Engineer: How does an antibody grip a site where exposed hydrophobic side chains lie among acidic and basic ones? The target is precorrin-4 methylase from Salinibacter.

Target sequence: MGLIAGAKAPAQAQDASASFANIIVDREGPVFTICPIYALPDTAVASATELRYELTIEQVGISTARSRQSGSFVPEPGRTDTLSTVRIGGPADRLHIHLLVRRGDQIVEEVEEIVQDEDLSMPE

Starting Fv: VH: QVQLQQPGTDLVKPGASVKLSCKASGYTFMSVRMHWVKQRPGQGLEWIGNIFTFIEETNQNEKFKNKATLTVDKSSSTAYMHLSSLTSEDSAVYYCAIQHNFLRYWGQGTTLTVSS VL: DIVMTQSQKFMSTSVGDRVSVTCKASQNVGKYLAWYQQKPGQSPKALIYSASKRYSGVPDRFTGSGSGTDFTLTISDVQSEDLTEYFCEQYYSTTYTFGGGTKLEIK

This is the structural model for those sequences.
């Protein structure tokens, strides 16, 4: 599995269907660094609306460990917000990473990433 | 496609400093770990350090902690290595390389000559 | 630091032969071992990752094996372009280290 979320580099142009949430994953040997992000394009309408994220990481190996964290942020046009930086160490065969972004009760973004220990293909 | 552009040569005097560049093109500069590797003529590969470009976290070989400083400029997709107090021991080819679990894409290298 | 030892600096072989290049780690690195090929005047080219997995485009004649501390790169049916230098690298630690290299030369 490639450790980089998003299989394709974004084009310069904005896209009305483009996702603003993403999960950046780095791996050094048995250690993963996970950075959920929210990148509002500079052409977006500023709203000062508070958003809330929930990050769930399920680490599957000999046993399964699950962690969850959440927080609030106010996105700003032209800014990339790093919502959290999480390091996961130790033996694991697979990570299942789930990021939800909400406005109130409404889900506005949902991103899922699965990282397998033996899948080292890079995104094309 | 991922490409790493390094200047081919640099000639400097002993005692000076130099800032070597590695410009990335492709999808992934904001989310890669960039490595720097030294190779003196006729010798093997020596790892200097790396930087995770997104959060700018570094790991460095202790041997180079007082010699090399690693930085990035995200706006230009360029990684830099600053080498200080140059001596003839610093004459080498310096490679940058992107890591994705392993060193996969290597620059062509910059040949640094420190002439006395 | 984890020391990577390639005990043979030079090895003589002939086109068509089978040759094995060895690499020993000073401590257990699991499967976090890569092999590189480097031709004179060129940057390294990755051949093997995770001790035994070939990169896309690497010929089947290159085979990696081993785990833990003892690793082998085997080249079957050696071609003339294979007569160059090979390095191992551990990437288990965040202090990355390379072996000293093994040059394959024509017998």
């Amino acid at each position: 599995m490639g450790l980089i979320a998003g299989a394709k580099a974004p084009a310069q142009a904005q896209d009305a269907s483009a996702s603003f949430a993403n999960i950046i994953v780095d791996r050094e040997g048995p250690v993963f660094t996970i950075c959920p992000i929210y990148a509002l394009p500079d052409t977006a309408v500023a709203s000062a609306t508070e958003l809330r994220y929930e990050l769930t990481i399920e680490q599957v190996g000999i046993s399964t460990a699950r962690s969850r964290q959440s927080g609030s942020f106010v996105p700003e046009p032209g800014r990339t917000d790093t919502l959290s930086t999480v390091r996961i160490g130790g033996p694991a065969d697979r990570l299942h990473i789930h990021l939800l972004v909400r406005r109130g009760d409404q889900i506005v973004e949902e991103v899922e990433e699965i990282v397998q220990d033996e899948d080292l293909s890079m995104p094309e | 496609q991922v490409q790493l552009q390094q200047p081919g040569t640099d000639l400097v005097k002993p005692g000076a400093s130099v800032k070597l560049s590695c410009k990335a093109s492709g999808y992934t500069f904001m989310s890669v770990r960039m490595h720097w590797v030294k190779q003196r003529p006729g010798q093997g590969l020596e790892w200097i350090g790396n930087i995770f470009t997104f959060i700018e976290e570094t790991n460095q070989n202790e041997k180079f902690k007082n010699k090399a400083t690693l930085t990035v400029d995200k706006s230009s997709s360029t990684a830099y290595m600053h080498l200080s107090s140059l001596t003839s021991e610093d004459s080498a080819v310096y490679y940058c390389a992107i890591q994705h679990n392993f060193l996969r894409y290597w620059g062509q290298g910059t040949t640094l000559t420190v002439s006395s | 630091d984890i020391v990577m030892t390639q005990s043979q600096k030079f090895m003589s072989t002939s086109v068509g032969d089978r040759v094995s290049v060895t690499c020993k780690a000073s401590q257990n690195v699991g499967k976090y071992l890569a092999w590189y090929q480097q031709k004179p005047g060129q940057s390294p080219k990755a051949l093997i990752y995770s001790a035994s997995k070939r990169y896309s485009g690497v010929p089947d004649r290159f085979t990696g094996s081993g785990s833990g501390t003892d690793f082998t790169l085997t080249i079957s049916d050696v071609q003339s372009e294979d007569l160059t230098e090979y390095f191992c690298e551990q990437y288990y630690s965040t202090t990355y280290t390379f072996g000293g290299g093994t040059k394959l030369e024509i017998k």

Analyst: None of these binders has been made or tested, so structures and outcomes alike are predictions. Numbering is sequential along each chain. Binder residues carry VH or VL, and all others belong to the target.

Engineer: VH V32 in CDR-H1 and VH F102 in CDR-H3 have no stable contacts. After VH V32Y and VH F102A, does the Fv bind more or less avidly?

Analyst: Apparently neither; predicted binding is about the same, so the parent sequence stays. The pose shifts and the tyrosine meets M122, while the alanine has no partner.

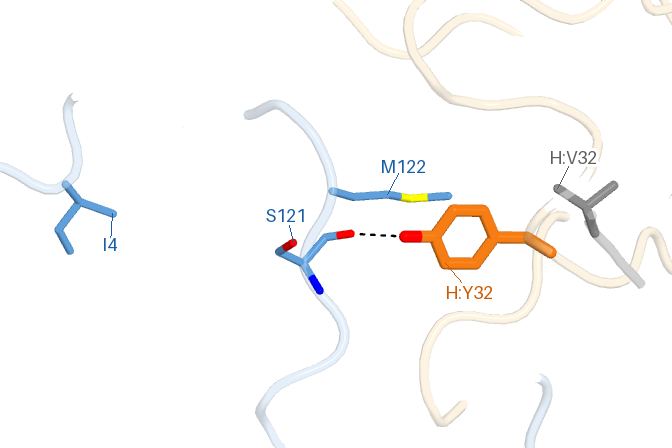
VH V32Y near I4, S121 and M122, with the old side chain gray, the new one orange and target residues blue. Here and below, any dashes link polar atoms that lie close in one sampled model; only those that persist from model to model count as bonds in the text.

Engineer: VH I55 in CDR-H2 grazes C35 and T85, and VH N101 in CDR-H3 grazes R27 and L120. How do VH I55L and VH N101G alter the interaction?

Analyst: The predicted interaction is enhanced, and this becomes the parent sequence. In a shifted pose, the leucine rests against C35 and the glycine makes no lasting contact. Better hydrophobic fit or a freer loop could be responsible.

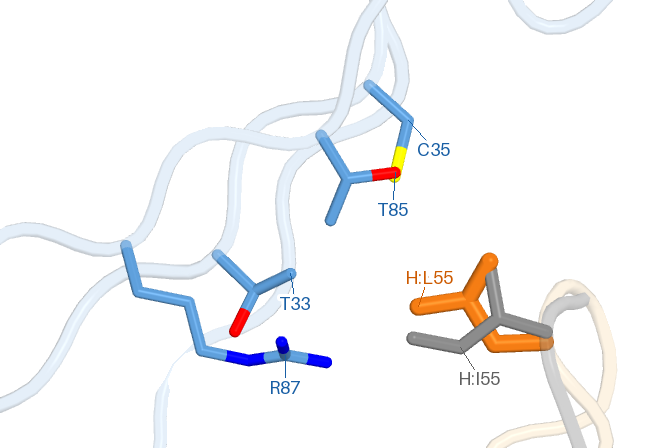
VH I55L near T33, C35, T85 and R87.

Engineer: VH F54 in CDR-H2 covers I24, C35, I37 and T82, and VL T94 in CDR-L3 touches E28. Is a design with VH F54L and VL T94S a weaker or stronger partner?

Analyst: Neither, as modelled, so it is set aside. Leucine keeps all those contacts except T82, while serine only brushes E28. The patch may not need an aromatic ring.

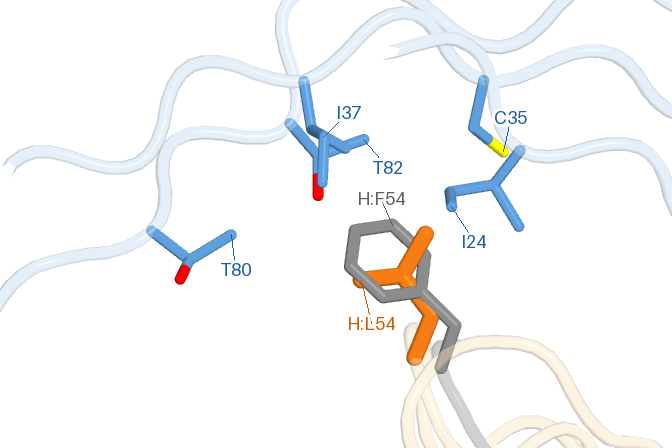
VH F54L near I24, C35, I37, T80 and T82.

Engineer: Neither VH V32 nor VL K53, in CDR-L2, holds a contact in the parent sequence. Is binding more or less avid after VH V32Y and VL K53R?

Analyst: Far less avid, the prediction says. The tyrosine reaches M122 and the arginine stays unengaged, which doesn't explain the drop.

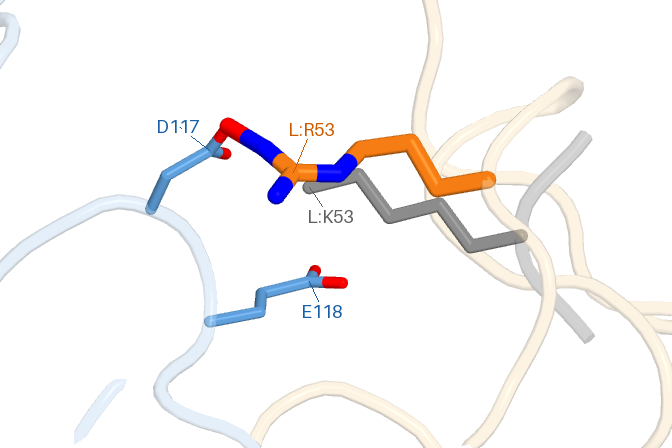
VL K53R near D117 and E118.

Engineer: VH T28 in CDR-H1 also lacks a steady partner. How does VH T28N with VH V32Y affect the interaction?

Analyst: It is predicted to be greatly diminished. The asparagine finds no partner and the tyrosine skims M122. The recurring tyrosine is a suspect, though the contacts show no cause.

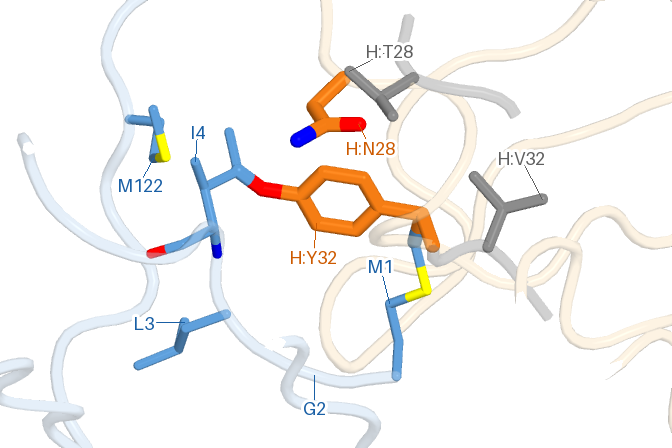
VH V32Y and VH T28N near M1, G2, L3, I4 and M122.

Engineer: Do VH V32Y and VH F102A, again replacing residues without stable contacts, make the current parent sequence a weaker or stronger partner?

Analyst: Weaker, by prediction. The tyrosine now lies against G2 and P123, and the alanine remains free. The same pair is neutral in the starting design, so its effect seems to depend on the surrounding loops.

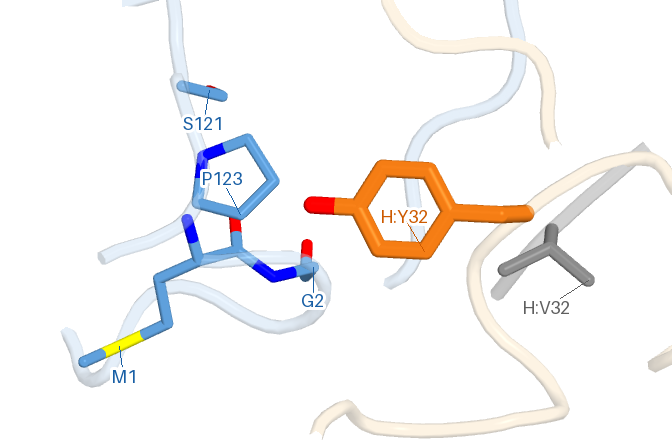
VH V32Y near M1, G2, S121 and P123.

Engineer: VH F52 in CDR-H2 leans on D26. VL Y32 in CDR-L1 hydrogen-bonds to R27 and covers G29 and P30. After VH F52L and VL Y32E, is binding more or less avid?

Analyst: Much less avid, as computed. No reliable pose emerges, so new contacts are unknown. Losing two aromatic contacts is a plausible cause.

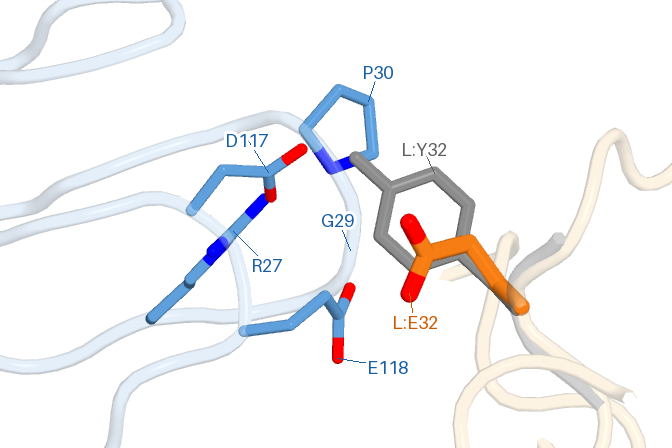
VL Y32E laid onto the parent sequence's pose, near R27, G29, P30, D117 and E118.

Engineer: VH R104 in CDR-H3 brushes L120 and M122, while VL K53 is unengaged. What do VH R104L and VL K53R do to the interaction?

Analyst: The modelled interaction is diminished. The new arginine touches E118, but the leucine has no partner, and VL T94 and VL Y96 both let go of E28. That loss may outweigh the gain.

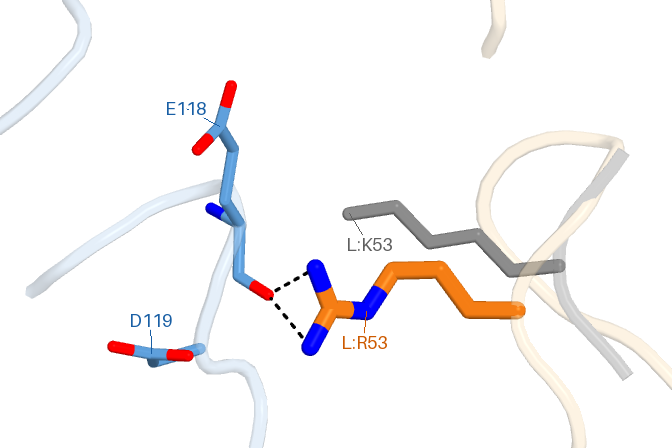
VL K53R near E118 and D119.

Engineer: VH Y27 in CDR-H1 rests on P123, and VH N59 in CDR-H2 hydrogen-bonds to E28. Is the VH Y27L, VH N59D design weaker or stronger?

Analyst: Apparently neither in predicted binding, so the parent sequence stands. The leucine hardly reaches P123, and the aspartate puts negative charge beside E28. A new contact between VH S31 and I24 may compensate.

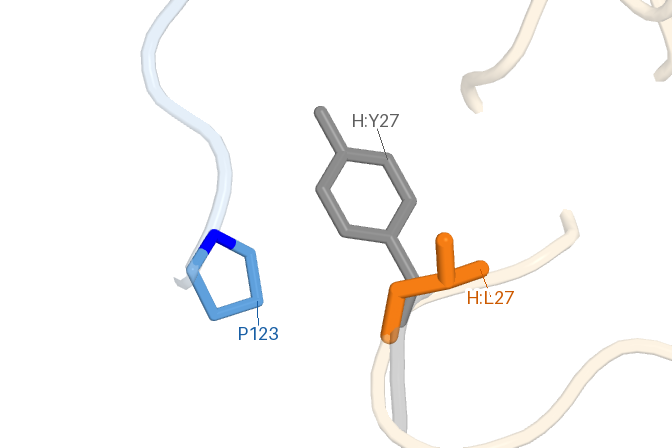
VH Y27L near P123.

Engineer: VL Y92 in CDR-L3 sits against P30. With VL Y92S, plus VH N59E at the residue bonded to E28, is binding more or less avid?

Analyst: Less avid, the prediction suggests. The glutamate presses on like-charged E28, and the serine only skims G29 and P30. The pose shifts, and VL Y32 loses both those residues. Since aspartate seems tolerated at VH 59, lost packing may matter alongside repulsion.

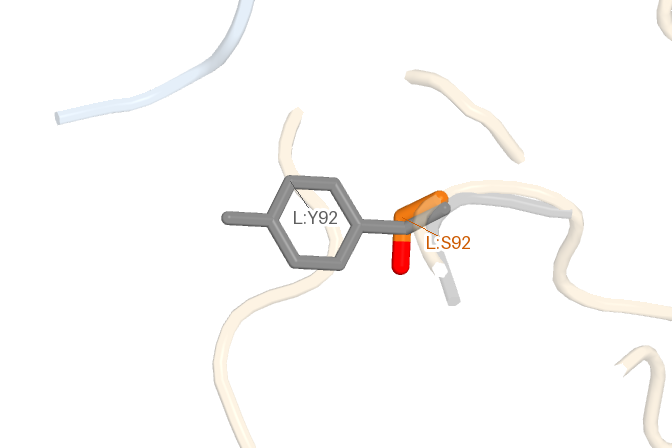
VL Y92S, with the old binder laid onto the new pose and no target residue close enough to draw.

Engineer: How do VH F52L and VL Y32R alter the interaction, replacing the rings on D26 and on R27, G29 and P30, respectively?

Analyst: It is sharply diminished in the model. Leucine still touches D26, but the arginine sits near positive R27, and the shifted pose takes VL Y92 off P30. Both charges at VL 32 fare badly, which suggests the ring matters, though both come with VH F52L.

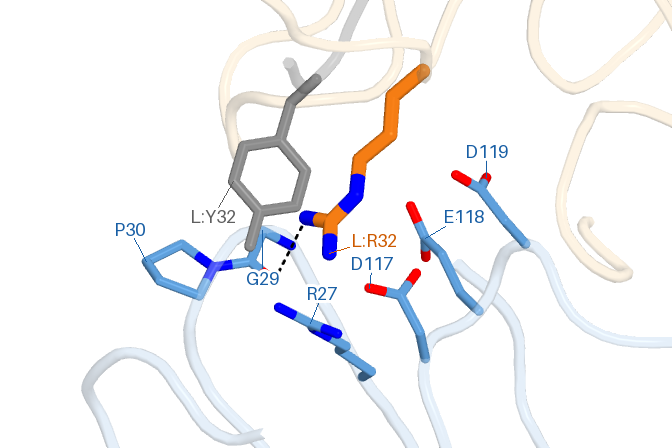
VL Y32R near R27, G29, P30 and D117 to D119.

Engineer: VH G26 in CDR-H1 has no regular contact, and VH F52 lies on D26. Do VH G26S and VH F52N give a weaker or stronger partner?

Analyst: A far weaker one is predicted. The serine stays free and the asparagine hydrogen-bonds to D26, but VH F54 loses C35 and VL Y96 its bond to E28. One polar bond probably cannot replace the ring's bulk.

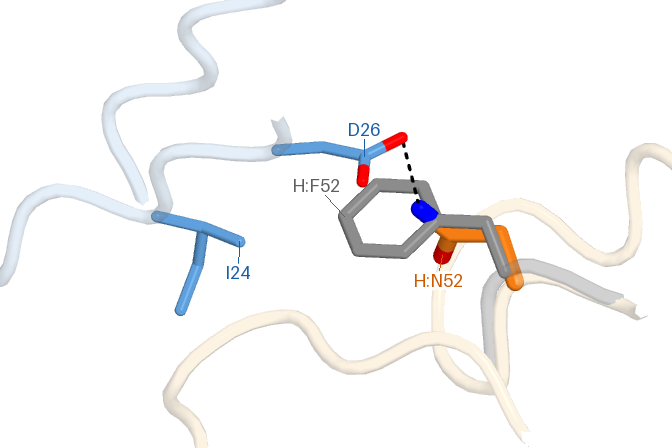
VH F52N near I24 and D26.

Engineer: VH F54 covers I24, C35, I37 and T82, and VH Y105 in CDR-H3 touches M122. After VH F54S and VH Y105F, is binding more or less avid?

Analyst: Far less avid by prediction, with no trustworthy pose. Small, polar serine on the hydrophobic patch is the likelier cause, though it isn't isolated.

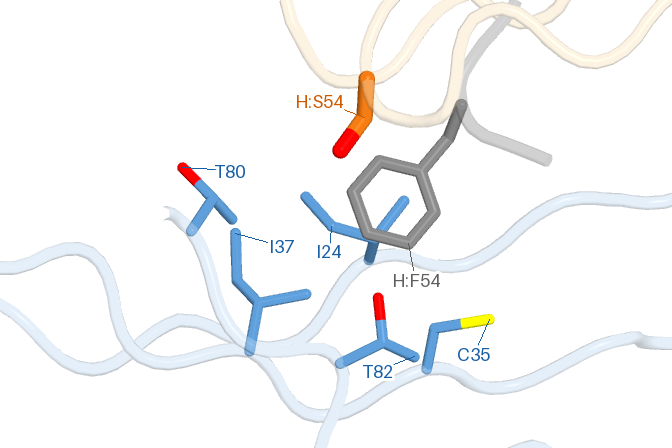
VH F54S near I24, C35, I37, T80 and T82.

Engineer: VH S31 in CDR-H1 just reaches I24, part of the patch under VH F54. How do VH S31A and VH F54L affect the interaction?

Analyst: The computed interaction is enhanced, and both enter the parent sequence. Alanine settles on I24, while leucine keeps I24, C35 and I37. Elsewhere, VH M30 meets T80, VL K53 meets E118, and VL Y91 forms a backbone hydrogen bond with G29. VH F54L is neutral alongside VL T94S, so alanine's nonpolar fit may contribute here.

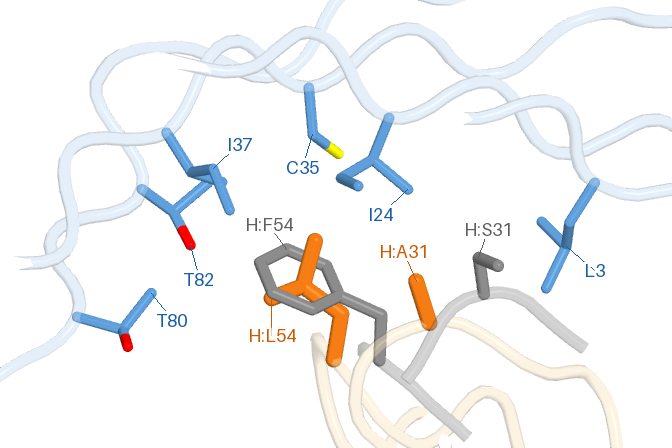
VH F54L and VH S31A near L3, I24, C35, I37, T80 and T82.

Engineer: VH R33 in CDR-H1 forms salt bridges with D26 and E28, and VH R104 grazes M122. Is the VH R33N, VH R104Y design a weaker or stronger partner?

Analyst: Much weaker, as modelled. Asparagine hydrogen-bonds to both acids and tyrosine meets P123, but the pose shifts and VL Y32 loses R27, G29 and P30. Neutral hydrogen bonds seem a poor substitute for charge pairing.

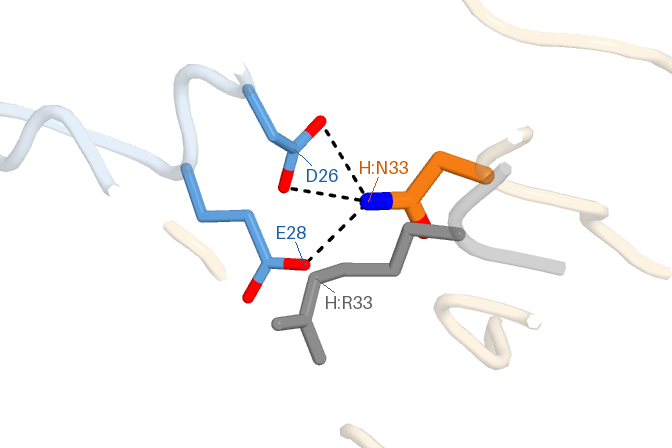
VH R33N near D26 and E28.

Engineer: VH T28 and VH F102 lack stable contacts, while VL K53 now touches E118. After VH T28N, VH F102A and VL K53R, is binding more or less avid?

Analyst: More avid in the prediction, and all three are kept. The arginine forms a salt bridge with E118 and hydrogen-bonds to its backbone, the asparagine brushes N22 and I24, and the alanine stays free. VH H100, VH Y105 and VL Y55 gain contacts with S121, P123 and L120, respectively, suggesting a better hold on the target's tail. Each change also appears in a losing design, so none earns the credit alone.

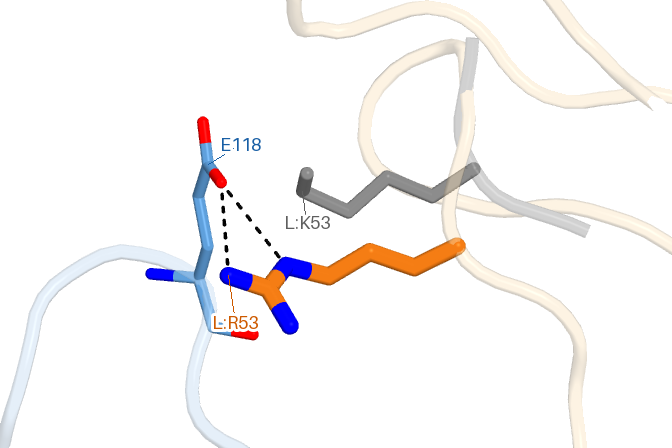
VL K53R near E118.

Engineer: Which design is best overall?

Analyst: That one, predicted to bind far better than the start, with a confidently modelled interface. It carries VH T28N, VH S31A, VH F54L, VH I55L, VH N101G, VH F102A and VL K53R.

Its sequence: VH: QVQLQQPGTDLVKPGASVKLSCKASGYNFMAVRMHWVKQRPGQGLEWIGNIFTLLEETNQNEKFKNKATLTVDKSSSTAYMHLSSLTSEDSAVYYCAIQHGALRYWGQGTTLTVSS VL: DIVMTQSQKFMSTSVGDRVSVTCKASQNVGKYLAWYQQKPGQSPKALIYSASRRYSGVPDRFTGSGSGTDFTLTISDVQSEDLTEYFCEQYYSTTYTFGGGTKLEIK

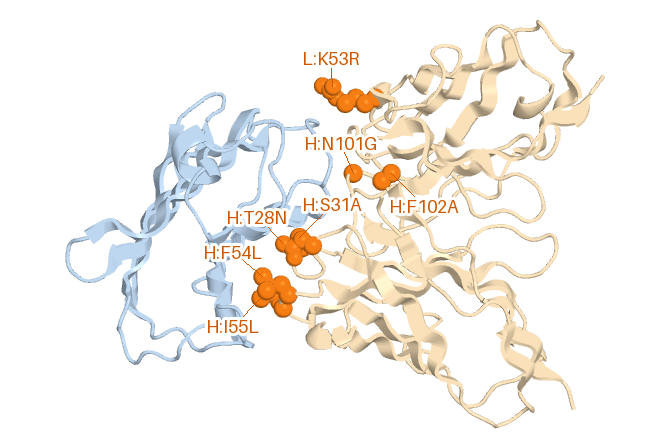
The whole final complex, with the target pale blue, the binder pale orange and side chains that differ from the start as orange spheres.

Engineer: What does this target want from a binder?

Analyst: The predictions favor nonpolar side chains over I24, C35 and I37: alanine at VH 31 and leucines at VH 54 and VH 55. Around them they favor opposite charges, with VH R33 at D26 and E28, VH E57 at R87, and VL R53 at E118. VH N59 and VL Y96 add hydrogen bonds to E28. Rings are favored at VH F52, over I24 and D26, and at VL Y32 and VL Y92, around P30.

They disfavor removing those rings or the charge of VH R33, putting serine at VH 54, and, once the other loops have changed, tyrosine at VH 32. Because the changes come in groups, each preference is an inference.